Editing a nanobody against a DUF4286 protein

The starting design was a nanobody of 121 residues, modelled against the helices and adjoining loops of a DUF4286 domain-containing protein from Cytophagales. None of the binders described here was made or assayed; all structures and binding effects are predictions.

Target sequence, possibly a single domain: MILYNVTVAIEKTVEEDWKVWMRDIHIPEVMATGAFVEHKFFRVMKEEEESSSYSIQYFAENHSKLQTYLGQHAPGLQQKAGDAFPGKFAAFRTLLQEVE

Starting binder: QVQLQESGGGLEQPGGSLRLSCATSGVTSGITIMGWYRQAPGKQRELVATFFKSGRTFYADFVEGRFTISRDNAKNTVYLQMNGLRPEDTAVYYCHAAEYDDVLRKPLQYWGQGTQVTVSS

Structure prediction before any mutation:
């Protein structure tokens, strides 16, 4: 199992709308690509004044499915997120492989 | 169960205006987001404008202040006022709604059938 983890820092002024957009539009679109079998959506338990941080975890069965997502789908989906919340978030991504 | 019906499309001259309407029917209390997308021939469907239940709006960069999304809260109707039309705006425009079903704990999306906007060159 490979975990594609996206960490997002979102400005508090748009956080509630962004959470709704993530749940109702963006995460469903990512899952509809067929690359991932499961997802989890967590808030990072750390208080900051200007932003909140979230972890969105997508689970791929194998490296081939993840590479197809990154090559074929990720650029367009990242563009849509930037269009929906311009200048309101920062994101970074971590790839993790399940041990054993 | 939500149904969306677009209207207001048509043929217009460059610099002209159109107002698109999206009437929503069925059980609408769970709708959290409404918006407009467009699809030109041979291109992928792209976001034009979004209206959140909070009242916040977002627009694609290509809109450049020419379009305005609005909502009649009493009718659950969303509008797209399109001014300064350009030939590049020629596309089928689709109304979109998203909801979260609290009982099923599941996101649902709905699309209208589309309305054609044509701007002569």
């Amino acid at each position: 199992m490979i975990l594609y983890n996206v960490t997002v820092a979102i400005e508090k002024t748009v956080e509630e709308d962004w959470k709704v957009w993530m749940r109702d539009i963006h995460i469903p679109e990512v899952m509809a690509t067929g690359a991932f079998v499961e997802h989890k959506f967590f808030r990072v338990m750390k208080e900051e004044e200007e932003s909140s941080s979230y972890s969105i975890q997508y689970f791929a069965e194998n490296h081939s499915k993840l590479q197809t997502y990154l090559g074929q789908h990720a650029p367009g989906l990242q563009q849509k997120a930037g269009d929906a919340f311009p200048g309101k978030f920062a994101a970074f991504r971590t790839l993790l492989q399940e041990v054993e | 169960q939500v149904q969306l019906q677009e209207s207001g499309g048509g043929l217009e001259q460059p610099g002209g205006s159109l107002r698109l309407s999206c009437a929503t029917s069925g059980v609408t209390s769970g709708i959290t987001i409404m918006g407009w997308y467009r699809q030109a021939p041979g291109k992928q469907r792209e976001l034009v404008a979004t209206f959140f239940k909070s009242g916040r709006t977002f627009y694609a960069d290509f809109v450049e202040g020419r379009f305005t999304i609005s909502r009649d809260n009493a009718k659950n109707t969303v509008y797209l006022q399109m001014n300064g039309l350009r030939p590049e705006d020629t596309a089928v425009y689709y109304c979109h709604a998203a909801e979260y079903d609290d009982v099923l704990r599941k996101p649902l999306q709905y699309w209208g059938q589309g309305t054609q906007v044509t701007v002569s060159s």

Residues are numbered sequentially along each chain, not by an antibody scheme. In the binder's CDR1, Thr32 hydrogen-bonded to target Asp24, and Ile33 lay against target Val20, Trp21 and Ile25. In CDR2, Phe52 and Phe58 met at target Phe85, while Ser54 and Arg56 engaged target Asp17. CDR3 covered the target from Arg23 to Pro28. Each new design was built on and compared with the reference, meaning the best design so far.

The first design carried p.Pro107Gly in CDR3, where the proline had rested on target Asp24 and Pro28. In simulations of the complex, this variant was predicted to bind more favorably than the reference, and it took its place. Gly107 only grazed target Arg23, Asp24 and Pro28, but binder Gln109 gained a hydrogen bond to target Glu29. Removing the rigid ring may have let the loop settle into a better position.

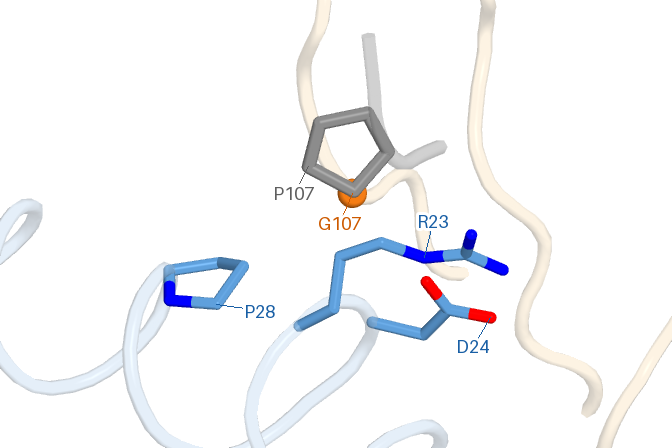
Close-up of p.Pro107Gly, with the old side chain in gray, the new one in orange, and target Arg23, Asp24 and Pro28 in blue. Only one of the repeated predictions is pictured each time, with dashes for its possible hydrogen bonds; only those that persist from model to model count as bonds in the text.

The next design combined p.Ile33Leu and p.Phe52Ser. Ile33 had packed against target Val20, Trp21 and Ile25, and Phe52 against Asp17, Trp21 and Phe85. With these edits, binding was expected to fall sharply relative to the reference, which was kept. The variant could not be placed reliably on the target. Reshaping one hydrophobic side chain and removing an aromatic ring plausibly disrupted the packing around target Trp21, though neither edit can be blamed alone.

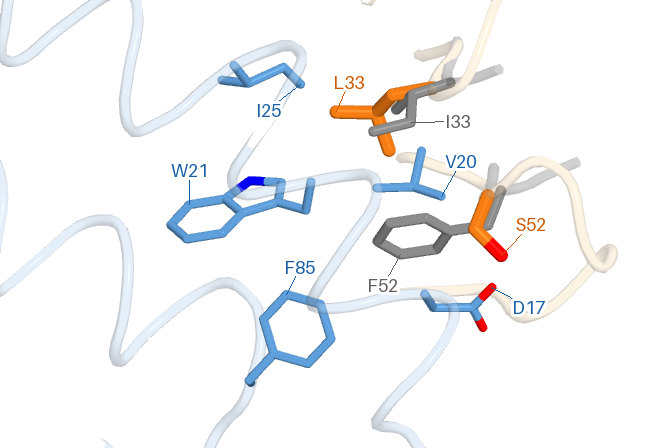
The p.Ile33Leu and p.Phe52Ser variant laid onto the reference pose, near target Val20, Trp21, Ile25 and Phe85.

The edit p.Gly107Thr added a small, branched side chain where glycine had skimmed target Arg23, Asp24 and Pro28. It was predicted to be highly detrimental to binding and was dropped. No dependable binding pose emerged. Since proline had been accommodated here, size alone is an unlikely explanation, and the backbone shape that each residue permits may also matter.

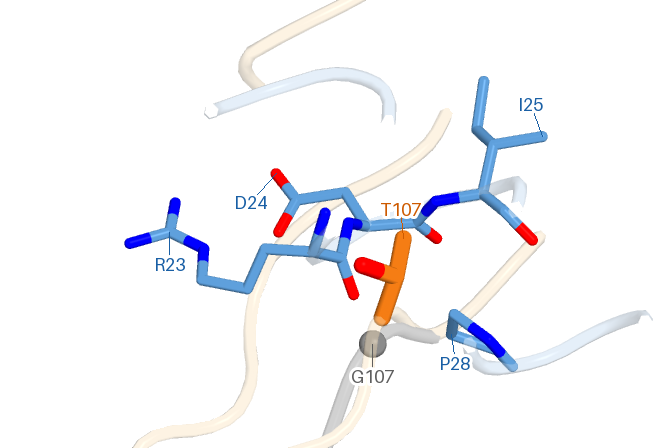
The p.Gly107Thr variant laid onto the reference pose, near target Arg23, Asp24, Ile25 and Pro28.

With p.Gly107Arg, the same lightly touching glycine became long and positively charged. The predictions made this a major setback, and the reference stood. The binder's placement was again uncertain. Arginine could in principle pair with target Asp24 or Glu29, but nearby opposite charges help only if the loop can present the side chain to them.

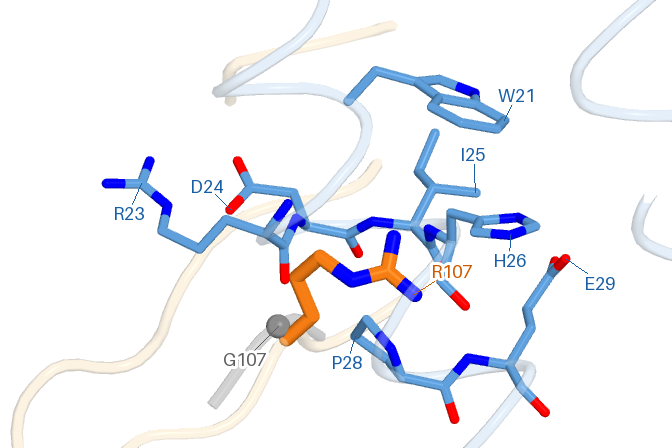
The p.Gly107Arg variant laid onto the reference pose, near target Arg23, Asp24, Pro28 and Glu29.

Next, p.Gly107Glu put a negative charge at that position beside target Arg23 and Asp24. The variant was computed to bind far less favorably than the reference and was set aside. It too lacked a trustworthy pose. With neutral, positive and negative replacements all faring badly, room or loop geometry seemed a likelier constraint than charge.

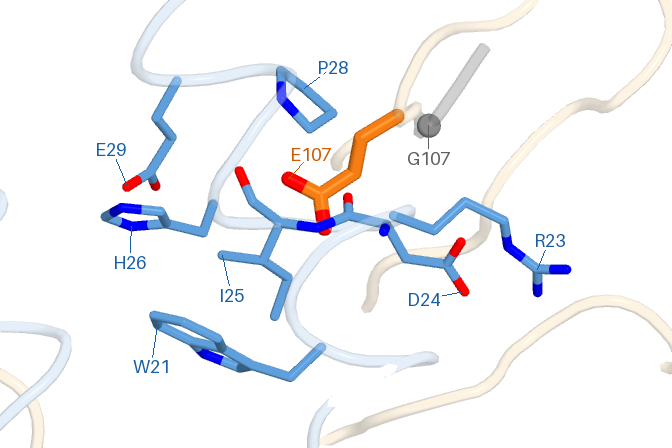
The p.Gly107Glu variant laid onto the reference pose, near target Arg23, Asp24, Pro28 and Glu29.

In CDR2, p.Phe58Val replaced a ring that had lain across target Ala84, Phe85 and Pro86. Binding was expected to increase greatly, and this design became the reference. Val58 touched only target Pro86, while binder Arg56 lost its packing on target Asp17 and its hydrogen bond to the backbone of target Thr13. These losses do not explain the gain, although a less bulky residue may have let the binder seat more comfortably.

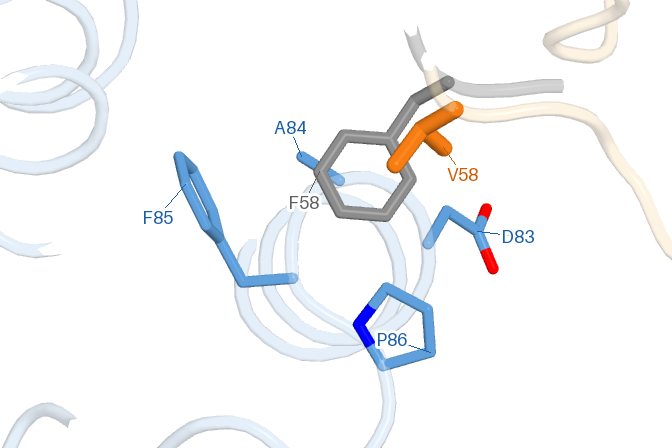
Close-up of p.Phe58Val with target Asp83, Ala84, Phe85 and Pro86.

In CDR1, p.Thr32Ser removed a methyl group from a residue that had packed on target Val20 and hydrogen-bonded to Asp24. The edit was predicted to be about neutral for binding and was not carried forward. Ser32 kept the hydrogen bond and gave up the packing, suggesting that the methyl group contributed little.

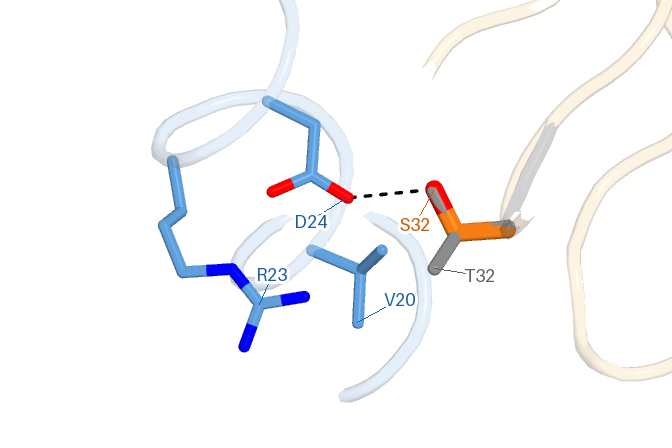
Close-up of p.Thr32Ser with target Val20, Arg23 and Asp24.

Another design paired p.Ser54Tyr with p.Glu99Arg. Ser54 had hydrogen-bonded to target Asp17 through both side chain and backbone, while Glu99 had only brushed target Asp24. The pair was a predicted improvement and gave the new reference. Tyr54 kept the backbone bond and spread over target Glu16, Asp17 and Val20, whereas Arg99 made no lasting target contact.

Elsewhere in the binder, the backbone of Lys53 gained a hydrogen bond to target Asp17, and Val58 reached target Ala84. Arg56 lost its salt bridge to Asp17 but gained a hydrogen bond to the Ala84 backbone. The broad tyrosine ring may have added useful packing, and swapping an acid for a base may have suited this acidic face, but the two effects were not separated.

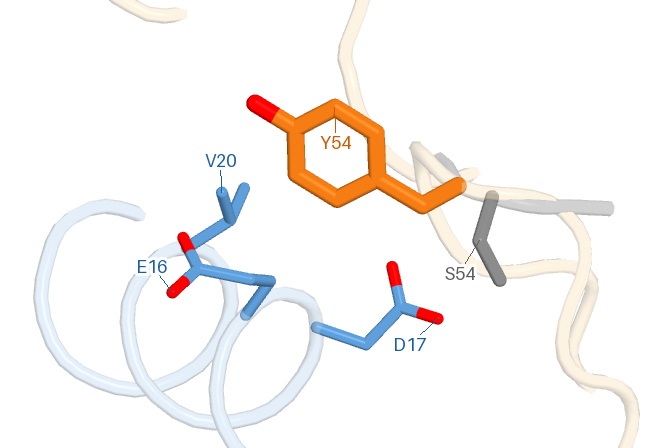
Close-up of p.Ser54Tyr with target Glu16, Asp17 and Val20.

The edits p.Phe52Tyr and p.Arg56Lys came together. Phe52 had been resting on target Asp17, Trp21, Ala84 and Phe85. Arg56 had packed on target Val14 and Phe85 and hydrogen-bonded to Asp17 and Ala84. In simulations, the variant was predicted to bind much less favorably than the reference, which stayed.

The binder adopted a different pose. Tyr52 lay against target Glu29, His73, Gly76 and Leu77, with hydrogen bonds to His73 and the Gln72 backbone, and Lys56 bonded backbone to backbone with target Gly76. Perhaps the original site had no room for the added hydroxyl, or lysine could not replace arginine's flat, hydrogen-bonding tip.

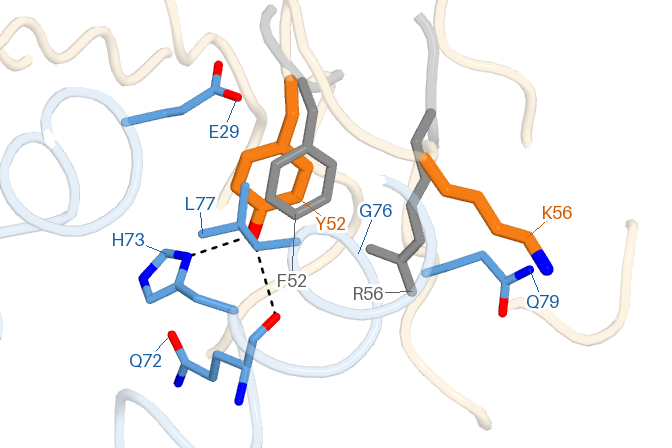
Close-up of p.Phe52Tyr and p.Arg56Lys, with the old binder laid onto the variant's pose, near target Glu29, Gln72, His73, Gly76 and Leu77.

The following design joined p.Lys53Asp to p.Gly107Tyr. Lys53 had packed on target Val20 and bonded to Asp17 through its backbone, with its charge close to the like charge of target Arg23. Gly107 had still made only glancing contact around target Asp24. Binding was expected to drop steeply, so both edits were discarded. The model found no convincing pose. Tyrosine fitted the pattern of poorly tolerated replacements for Gly107, but an added acid near target Asp17 could also have contributed.

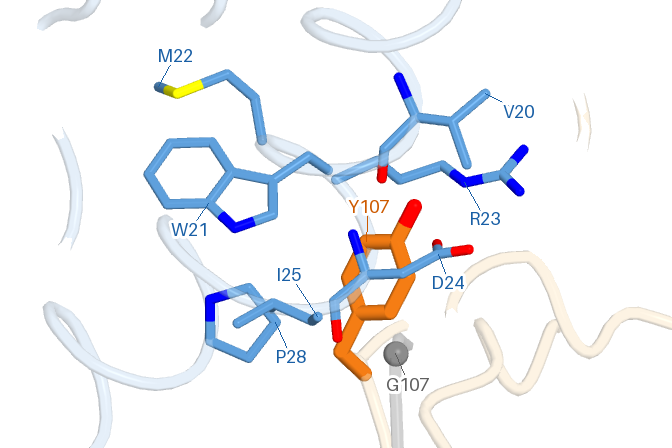
The p.Gly107Tyr edit, with the variant laid onto the reference pose, near target Arg23, Asp24, Ile25 and Pro28.

On its own, p.Lys53Ala trimmed the lysine that had sat by target Asp17, Val20 and Arg23. Its predicted effect on binding was roughly neutral, and the reference was unchanged. Ala53 retained the backbone bond to Asp17 and the packing on Val20, without the like-charge pairing. Neither the length nor the charge of the lysine appeared to matter much.

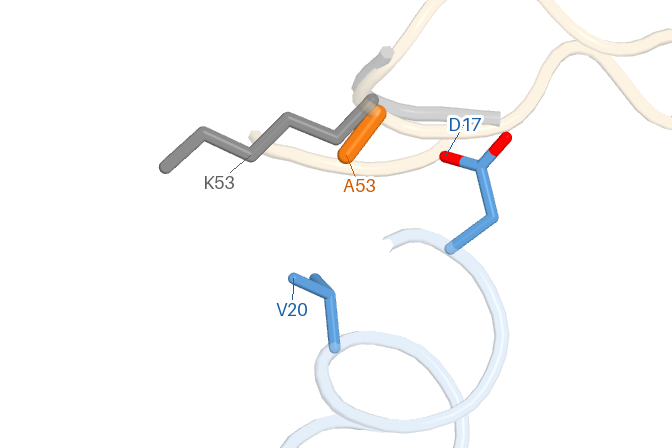
Close-up of p.Lys53Ala with target Asp17 and Val20.

Together, p.Phe52Ile and p.Tyr100Val replaced two rings with branched aliphatic side chains. Phe52 had covered the patch around target Trp21 and Phe85, and Tyr100 had leaned on target Arg23 and Asp24. This was a large predicted setback and was not retained. No reliable pose was obtained. The smaller residues may have left gaps where flat rings had fitted, though their separate costs are unknown.

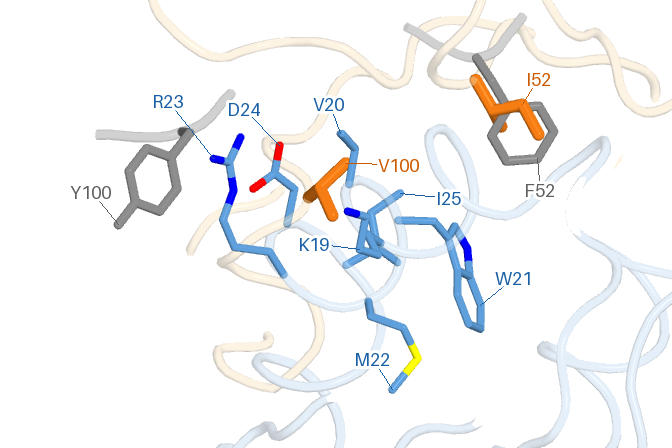
The p.Phe52Ile and p.Tyr100Val variant laid onto the reference pose, near target Val20, Trp21, Arg23 and Asp24.

The edit p.Gly107Pro restored the starting residue where glycine had hovered by target Arg23, Asp24 and Pro28. The variant was computed to bind less favorably than the reference, so glycine stayed. Pro107 packed on target Asp24 and Pro28 again, while binder Phe52 lost touch with target Ala84. The ring may have gained local contact at the expense of the fit elsewhere.

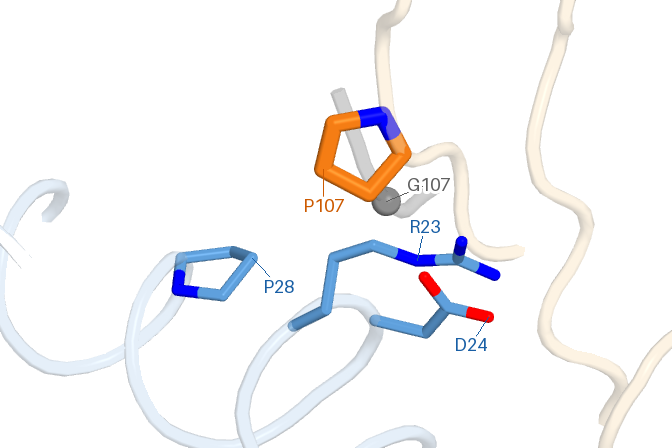
Close-up of p.Gly107Pro with target Arg23, Asp24 and Pro28.

One position along, p.Leu108Phe enlarged a residue that had scarcely reached target Asp24. Binding was expected to stay about level, and the reference was kept. Phe108 was just as marginal a contact, so the ring probably had no target surface to cover.

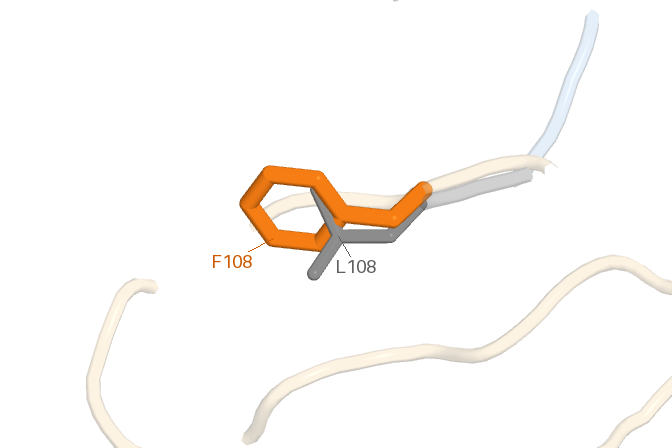
Close-up of p.Leu108Phe, with no target residue near enough to be drawn.

Back in CDR2, p.Val58Gln introduced a polar side chain where valine had packed on target Ala84 and Pro86. It was predicted to be essentially neutral for binding and was left behind. Gln58 kept both contacts, although binder Phe52 lost its contact with Ala84. Since valine and glutamine fared alike, avoiding a bulky ring may matter more here than being hydrophobic.

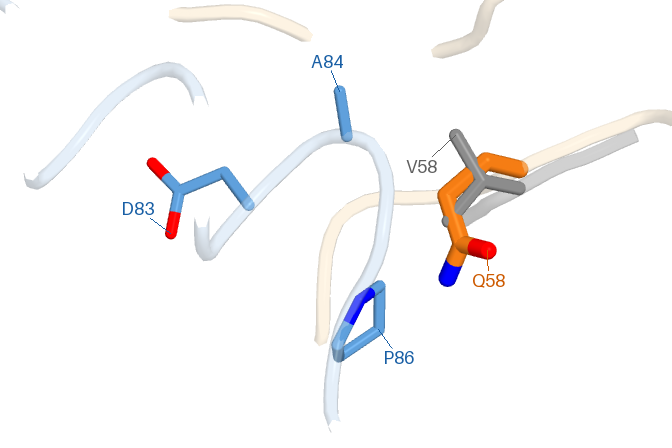
Close-up of p.Val58Gln with target Asp83, Ala84 and Pro86.

A further design held p.Arg56Asn and p.Gln109Tyr. Arg56 had spanned target Val14, Asp17, Ala84 and Phe85, while Gln109 had packed on target Ile25 and hydrogen-bonded to Glu29. The pair was a severe predicted setback and was not adopted. The binder's position could not be assigned with confidence. Asparagine may have been too short to span the same residues, and tyrosine may have displaced the bond to Glu29; either or both could be responsible.

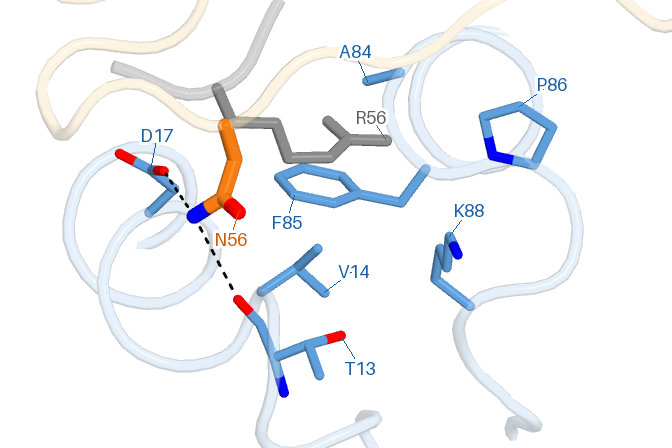
Close-up of p.Arg56Asn with target Val14, Asp17, Ala84 and Phe85.

The edits p.Phe52Trp and p.Val58Glu changed neighboring contacts. Phe52 had packed on target Asp17, Trp21, Ala84 and Phe85, and Val58 on Ala84 and Pro86. In simulations, the variant was predicted to bind far less favorably than the reference, which was retained. No credible pose was found. Tryptophan may have overfilled its site, or glutamate may have been repelled by target Asp83, but neither was tried alone.

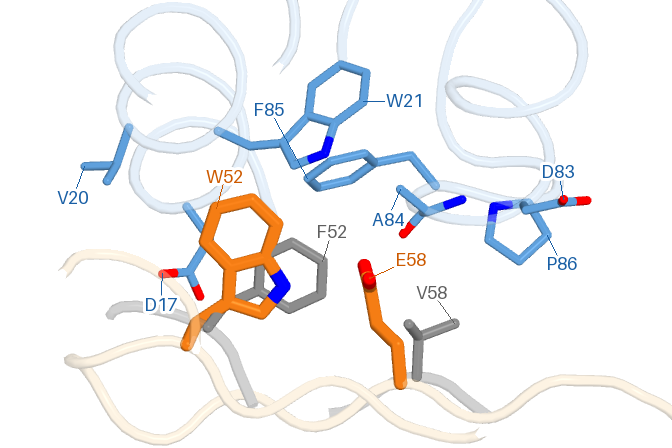
The p.Phe52Trp and p.Val58Glu variant laid onto the reference pose, near target Trp21, Asp83, Ala84, Phe85 and Pro86.

The best design overall carried p.Ser54Tyr, p.Phe58Val, p.Glu99Arg and p.Pro107Gly. It was predicted to bind far better than the starting design, with a confidently modelled interface.

Final binder: QVQLQESGGGLEQPGGSLRLSCATSGVTSGITIMGWYRQAPGKQRELVATFFKYGRTVYADFVEGRFTISRDNAKNTVYLQMNGLRPEDTAVYYCHAARYDDVLRKGLQYWGQGTQVTVSS

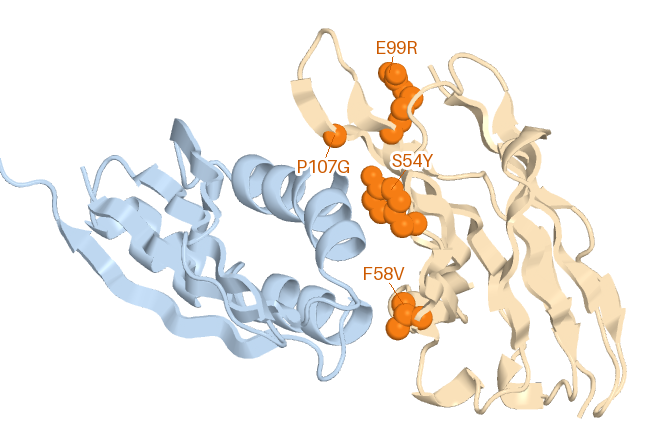
The whole final complex, with the target in pale blue, the binder in pale orange, and side chains that differ from the start as orange spheres.

Against this target, the predictions favor hydrophobic cover for Val20, Trp21, Ile25 and Phe85, supplied by binder Ile33 and Phe52 with help from Ala98. Every design that replaced Phe52 fared far worse, though each carried a second edit. Around this core, the predictions favor hydrogen bonds to the target's acids: a small hydroxyl side chain at binder position 32 for Asp24, the CDR2 backbone for Asp17, and Gln109 for Glu29. The best design also set binder Tyr54 over target Glu16 and Asp17, Tyr100 against target Arg23, and the long Arg56 between target Val14 and Phe85, although none of these was assessed in isolation.

The predictions also favor glycine at binder position 107 and an uncharged, non-aromatic residue such as valine or glutamine at 58, while positions 53 and 108 allowed some latitude. They argue against adding a side chain at 107, keeping phenylalanine at 58, or disturbing the packing around target Trp21.